# Editing a minibinder against a DUF2846 protein

The binder covers a surface made largely of loops on a DUF2846 domain-containing protein from Halieaceae. Positively charged arginine and lysine side chains lie there among hydrophobic and small polar residues.

Target sequence: MSIRSVVVAAAALSAALAYNPVATAAEDAAAPATIIIYRADESIKTSRLRPAIHINGGAVSRLDRDEVLVLERAPGAYTLDSSMPGTEAITLDLKPGATYYVHSELKMRGSQVESTLVEVEEQVARVQQPDIGSAI

Starting binder: SLSRETIEEALDAFEAWFARRGIEFDFDPDDDDAEEALLAMAEDFERNGDFPAPEFSDDARRLILEALQ

Predicted complex (target, then binder):
């Protein structure tokens, strides 16, 4: 049975001719994971900075003061980074159906902005940024 | 307190300074805390020896430095 014959309707959302008939158990078990990236508890000095969040080198969104960014991704390894110079990238290994919390923190030290991305536990994130409860 | 015009000029200078470094800076001069945020940043720049930055107009720089004293 040629996979070409029918499935186009189910993939109406995408480039049908790139359809791959290969399904693996990993793909079928791949409930999306969620990445929650948030800012909270910053001084007024950094409040107007708008870092762009990058995942695997691609810009995803800018992140405003006290904003919560909610992203869904297929399971797998992802490198998170920020457009802020000097940010150390982090790597997340996303498991199916899991949720990961990343605190994007900005601090001014003189004229230099220090930027960190830190994976945190859910309870820590929800205390720091109560709006996470509304965003999920 | 600084005039609206001076605040806007100084914010434009900070925006240019950050943009040159790849940092997006977006500031609404109508924010209630606009002057407070501006002066807090300017104080750190001055203390670090980076103020005045080349992006500041002469007038805005002068007025900001006066407000910090």
């Amino acid at each position: 049975m040629s996979i070409r014959s029918v499935v186009v309707a189910a993939a109406a959302l995408s480039a049908a001719l790139a359809y791959n008939p290969v399904a693996t158990a990993a793909e079928d078990a791949a409930a999306p994971a969620t990445i929650i990236i948030y800012r909270a508890d910053e001084s007024i000095k950094t409040s107007r900075l708008r870092p762009a969040i990058h995942i695997n080198g691609g810009a995803v969104s800018r992140l405003d003061r006290d904003e919560v960014l909610v992203l869904e991704r297929a399971p797998g390894a992802y490198t998170l980074d920020s457009s802020m110079p000097g940010t150390e990238a982090i790597t997340l290994d996303l498991k199916p159906g899991a949720t990961y919390y990343v605190h994007s923190e900005l601090k001014m030290r003189g004229s230099q902005v220090e930027s960190t991305l830190v994976e945190v536990e859910e309870q820590v994130a929800r205390v720091q940024q109560p709006d996470i409860g509304s965003a999920i | 307190s600084l005039s609206r015009e001076t605040i806007e000029e100084a914010l434009d200078a900070f925006e240019a300074w950050f943009a040159r470094r790849g940092i997006e800076f977006d500031f609404d001069p109508d924010d209630d805390d606009a002057e407070e945020a501006l002066l807090a940043m300017a104080e750190d720049f001055e203390r670090n020896g980076d103020f005045p930055a080349p992006e500041f107009s002469d007038d805005a720089r002068r007025l900001i430095l006066e407000a910090l004293q």

All structures and binding changes here are computed, not measured. Each candidate is compared with the parent, the best design so far. Target residues are always marked as such, and all others belong to the binder.

## Helix 2 and the loop before it

N48, in helix 2, touches target G110 and hydrogen-bonds to target S111. What does N48S do?

Prediction: The candidate is predicted to bind better and becomes the parent. Serine stays against target G110 but gives up the hydrogen bond, and F27 loses contact with target R48. These contacts do not explain the gain.

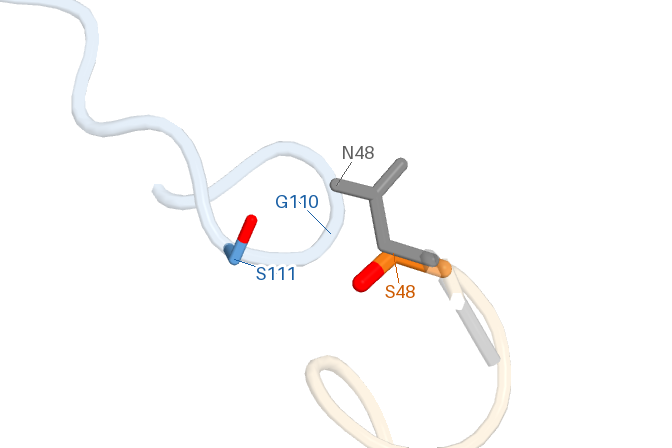
N48S beside target G110 and S111, with the old side chain gray, the new one orange and target residues blue. Each close-up shows one of several predicted models, with close polar atoms joined by dashes; the text follows the consensus of the predictions, so the two can differ.

A40, also in helix 2, rests against target K45. How does A40W fare?

Prediction: It is expected to hurt badly. The binder can no longer be placed reliably on the target, perhaps because tryptophan is too bulky for the space alanine occupies.

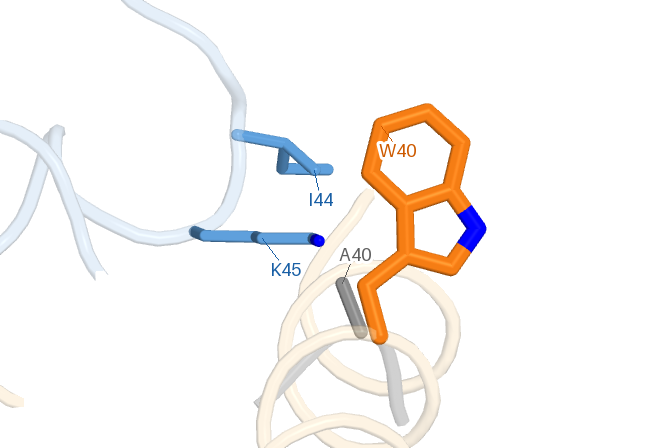
A40W with target I44 and K45.

In the loop before helix 2, F25 lies against target R48. What follows from F25D?

Prediction: The predicted effect is strongly negative, and the binding arrangement becomes uncertain. Although aspartate could pair with arginine, the ring's broad nonpolar surface probably matters more here.

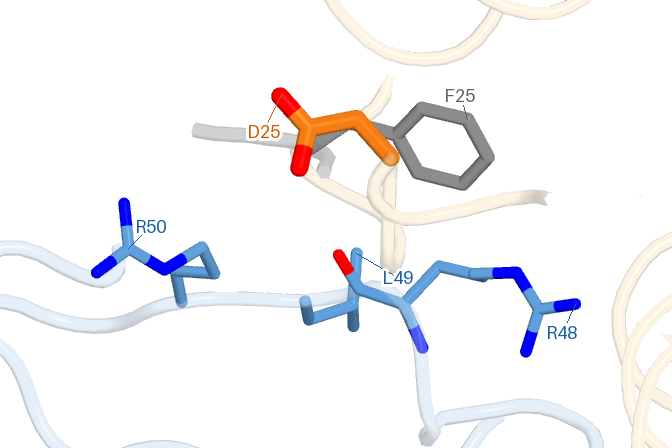
F25D laid onto the parent's pose, with target R48, L49 and R50.

R47, in helix 2, makes no lasting contact with the target. What does the charge reversal R47E do?

Prediction: It is predicted to be harmless, but brings no gain and is not kept. Glutamate finds no steady partner either, which may be why the charge matters little.

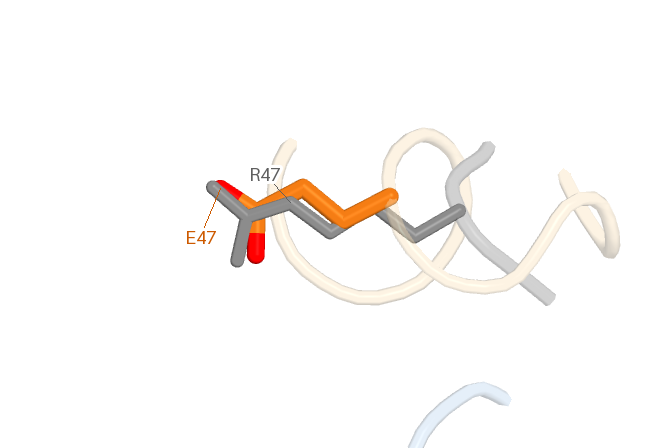
R47E, with no target residue near enough to draw.

D44, in helix 2, forms a salt bridge with target K45 and touches target G110. How does D44Y compare?

Prediction: This candidate is predicted to bind far worse, with no dependable model of the complex. Tyrosine adds bulk and removes the negative charge, so the lost salt bridge is a likely cause.

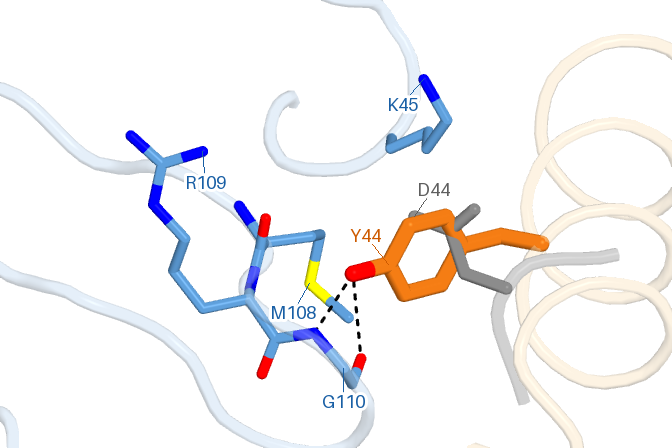
D44Y with target K45, M108, R109 and G110.

A34, in helix 2, only grazes target R48. What happens with A34G?

Prediction: The edit is predicted to be very harmful and leaves the binder's position unresolved. So faint a contact hardly explains this. Glycine's flexibility may instead destabilize the helix.

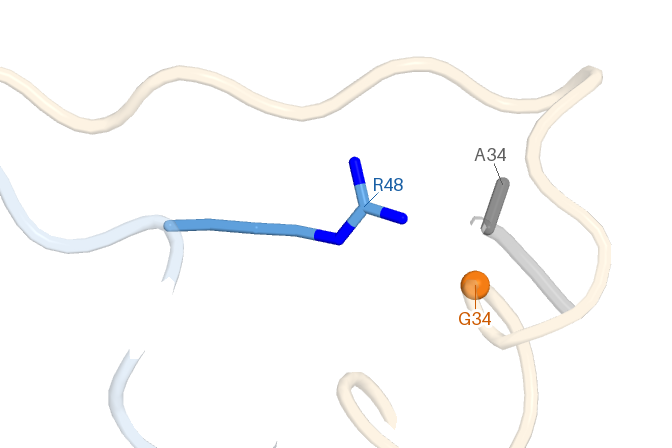
A34G beside target R48.

E36, in helix 2, leans on target I44. What is the effect of E36D?

Prediction: Binding is expected to suffer greatly, and no clear arrangement emerges. Aspartate keeps the charge but is a carbon shorter and less suited to helices, so lost reach or a weaker helix could be responsible.

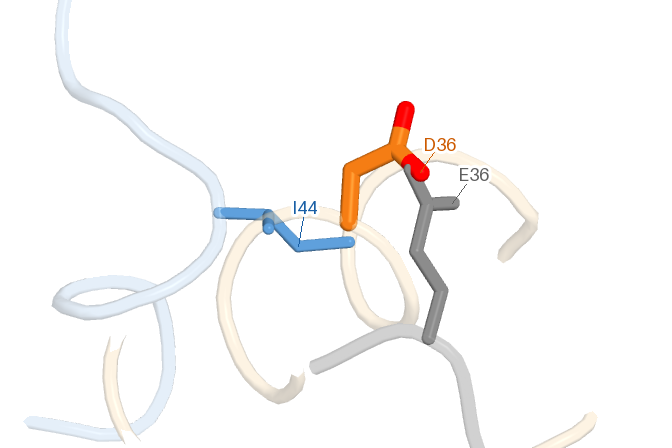
E36D laid onto the parent's pose, with target I44.

## Around target M108 and S111

F45, in helix 2, contacts target M108 and S111. What does F45T do?

Prediction: The predicted effect is large and negative. The modelled complex is too uncertain to give contacts, but small, branched threonine probably cannot reproduce the fit of the phenyl ring.

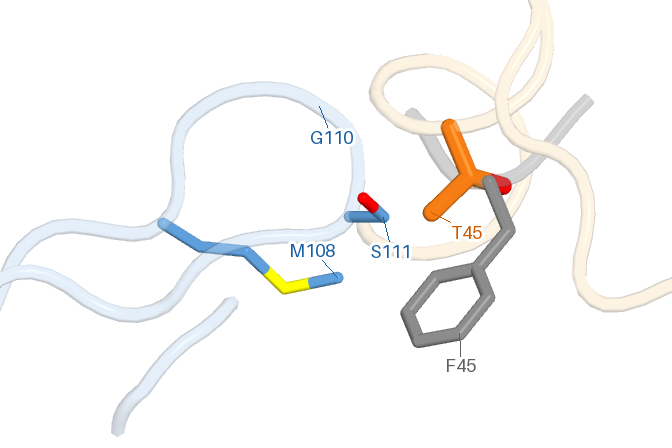
F45T with target M108, G110 and S111.

How about F45Y, which adds a hydroxyl to that ring beside target M108 and S111?

Prediction: It is predicted to bind far worse, again without a reliable placement. The hydroxyl may crowd its neighbors or be buried without a partner. Together, the two edits suggest a site closely matched to phenylalanine.

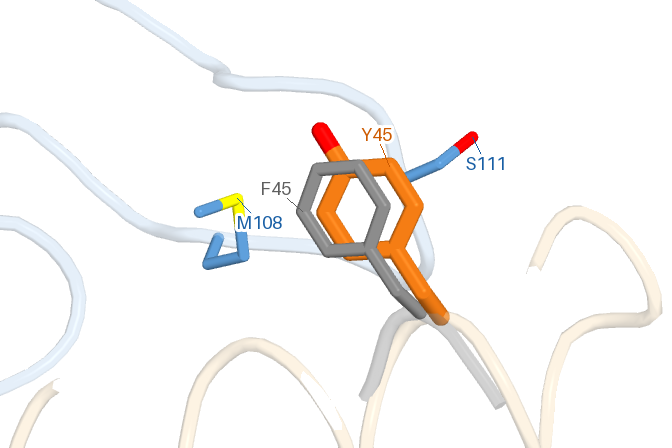
F45Y with target M108 and S111.

D44 pairs with target K45 and touches target G110. What comes of D44Q?

Prediction: The edit is expected to hurt severely, and the complex is poorly defined. Glutamine can form hydrogen bonds but, like tyrosine, is neutral, which again points to the salt bridge.

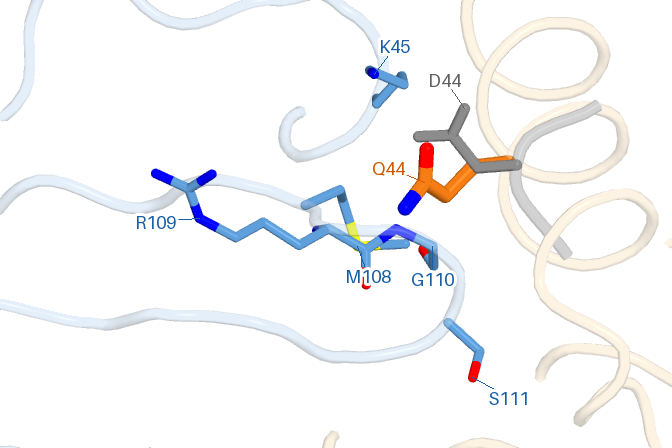
D44Q laid onto the parent's pose, with target K45 and target M108 through S111.

D50, in the loop after helix 2, touches target S111 and hydrogen-bonds to it. How does D50N fare?

Prediction: The candidate is predicted to bind worse and is set aside. Asparagine only brushes target S111, and the hydrogen bond is gone. The charged carboxylate is probably the better acceptor here.

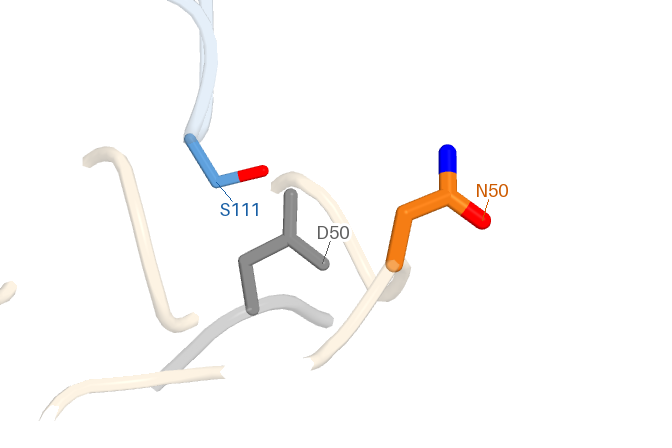
D50N beside target S111, with the parent laid onto the new pose.

## The target's helical patch and hydrophobic surfaces

D33, in the loop just before helix 2, touches target I44 and forms salt bridges with target R48 and R65. What does D33V do?

Prediction: It is predicted to be highly harmful, yielding no trustworthy complex. Valine might suit the nearby isoleucine, but it cannot pair with either arginine, and that likely accounts for the loss.

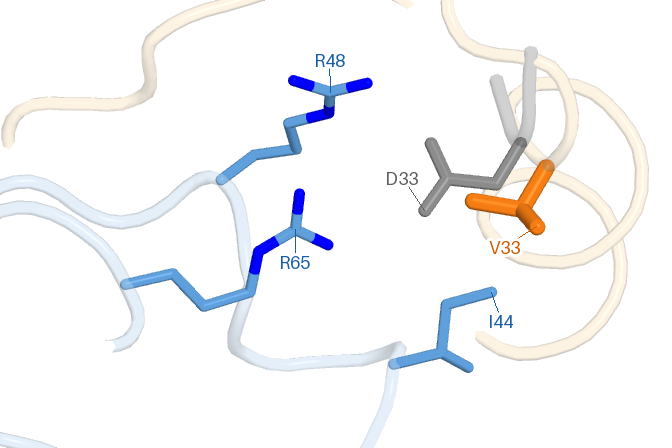
D33V with target I44, R48 and R65.

I23, in the loop after helix 1, nestles against target M84 and P85. What happens with I23W?

Prediction: The predicted effect is negative. Tryptophan touches target M84 and V113 but leaves target P85, while F18 loses contact with target L49. The larger side chain seems to disturb the surrounding hydrophobic fit.

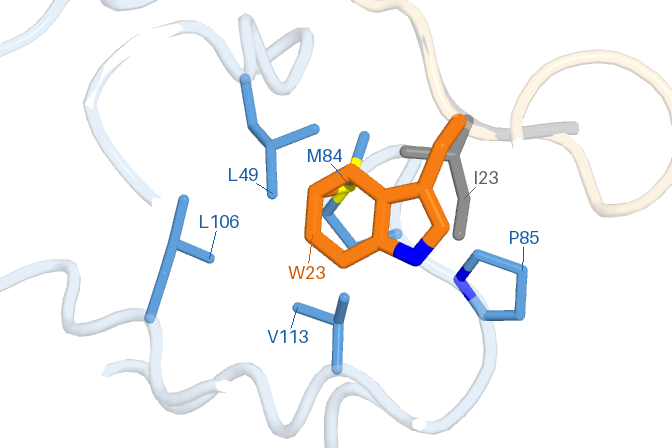
I23W with target L49, M84, P85, L106 and V113.

D44 sits against target G110 and bridges to target K45. What is the effect of D44K?

Prediction: This candidate is predicted to bind far worse and has no settled position on the target. Lysine removes the salt bridge, as the neutral replacements do, and may also repel target K45.

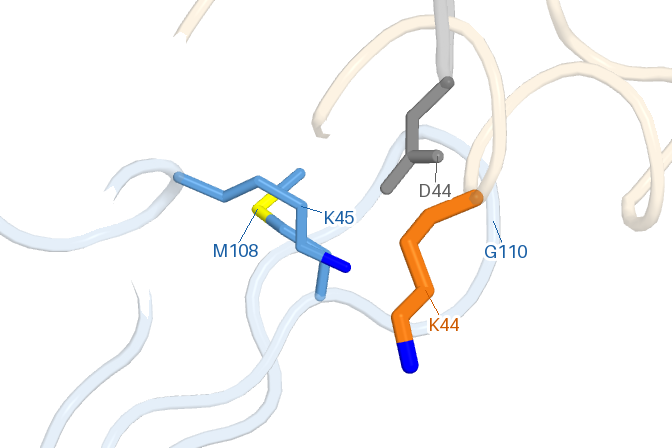
D44K with target K45, M108 and G110.

A37, in helix 2, touches target I44. How does A37Y compare?

Prediction: The predicted effect is about neutral, so the parent stays. Tyrosine reaches target I44, K45 and R48. However, D31 no longer rests against target R48, D33 loses its bridge to target R65, and F45 leaves target M108. The gains and losses may cancel.

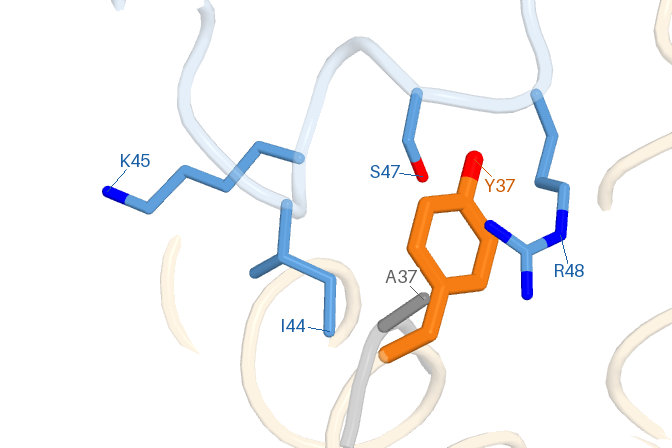
A37Y with target I44, K45, S47 and R48.

M41, in helix 2, lies against target K45. What follows from M41L?

Prediction: The edit is expected to help, and it joins N48S in the parent. Leucine keeps the contact with target K45 and reaches target M108, which F45 no longer touches. F27 also returns to target R48. Leucine is less flexible than methionine and favors helices, so it may present a steadier hydrophobic surface.

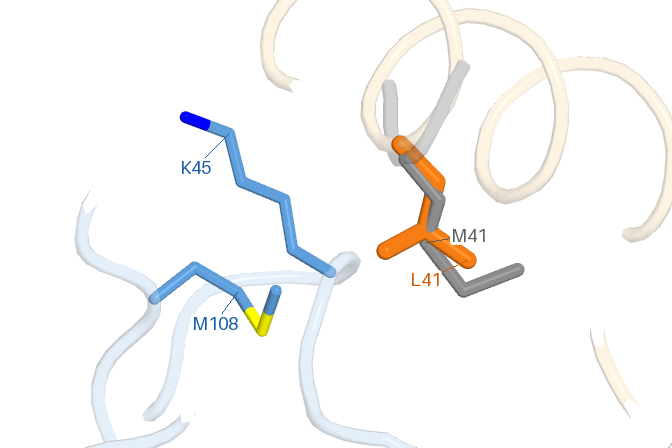
M41L with target K45 and M108.

## Along target K45, R48 and L49

F18, in helix 1, contacts target L49. What does F18D do?

Prediction: It is predicted to bind far worse, and its placement is uncertain. Putting a charge where a ring meets leucine probably spoils the hydrophobic contact, and may unsettle the binder's own fold.

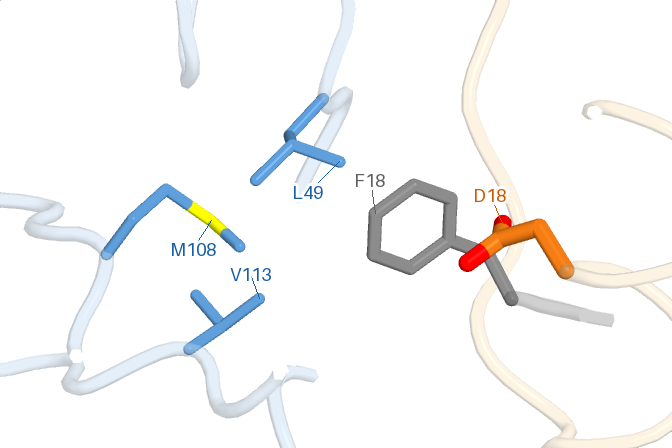
F18D laid onto the parent's pose, with target L49, M108 and V113.

With L41 in the parent, D44 still bridges to target K45 and touches target G110. How does D44Q fare in this setting?

Prediction: Once more the predicted effect is strongly negative, with no well-defined complex. The nearby leucine apparently cannot make up for the missing charge.

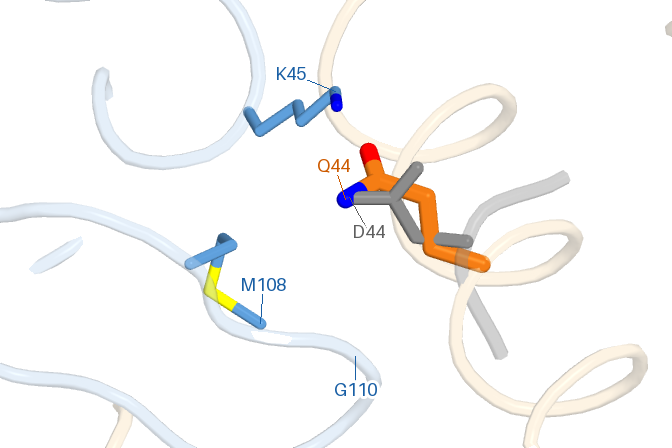
D44Q laid onto the parent's pose, with target K45, M108 and G110.

F27, in the loop between helices 1 and 2, lies against target R48. What happens with F27P?

Prediction: The candidate is predicted to bind far better and becomes the parent. Proline itself hardly meets target R48, but L11 and D26 now rest against that arginine, and D26 gains a backbone hydrogen bond to it. I23 loses contact with target V113, and F25 with target L49. Proline may stiffen the loop in a useful shape, while removing the phenyl ring may let the arginine settle closer.

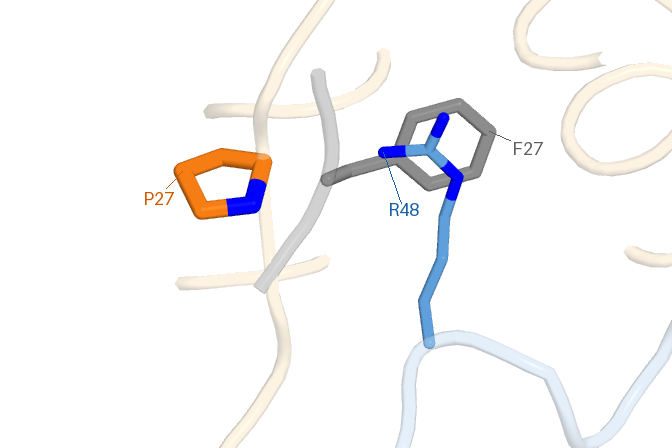
F27P beside target R48.

## The whole interface

The best design overall carries N48S/M41L/F27P. It is predicted to bind far better than the starting binder, and its interface is modelled with confidence.

Final binder: SLSRETIEEALDAFEAWFARRGIEFDPDPDDDDAEEALLALAEDFERSGDFPAPEFSDDARRLILEALQ

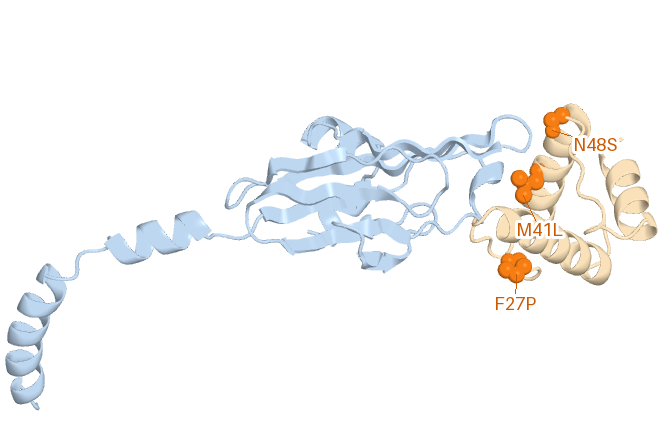
The final complex, with the target pale blue, the binder pale orange and the side chains changed by N48S/M41L/F27P as orange spheres.

The predictions favor acidic side chains facing the target's basic ones, notably D44 at target K45 and D33 at target R65. They also prefer aspartate at position 50, which hydrogen-bonds to target S111. In the final model, E24 and D26 pair backbone to backbone with target R50 and R48, and D31 bridges to target R48, though no candidate tests these positions.

For close packing, the predictions favor phenylalanine at positions 18, 25 and 45, isoleucine at 23, leucine at 41 and the longer acid, glutamate, at 36. Proline is preferred at 27, serine at 48, and alanine at 34 and 40. Position 47 tolerates a charge reversal, and 37 accepts tyrosine.

The edits predicted to be harmful show what to avoid: removing the paired acids, putting charge in place of the interface rings, adding bulk at 23 or 40, and placing glycine at 34. Even conservative edits such as E36D, F45Y and D50N are expected to hurt on this surface.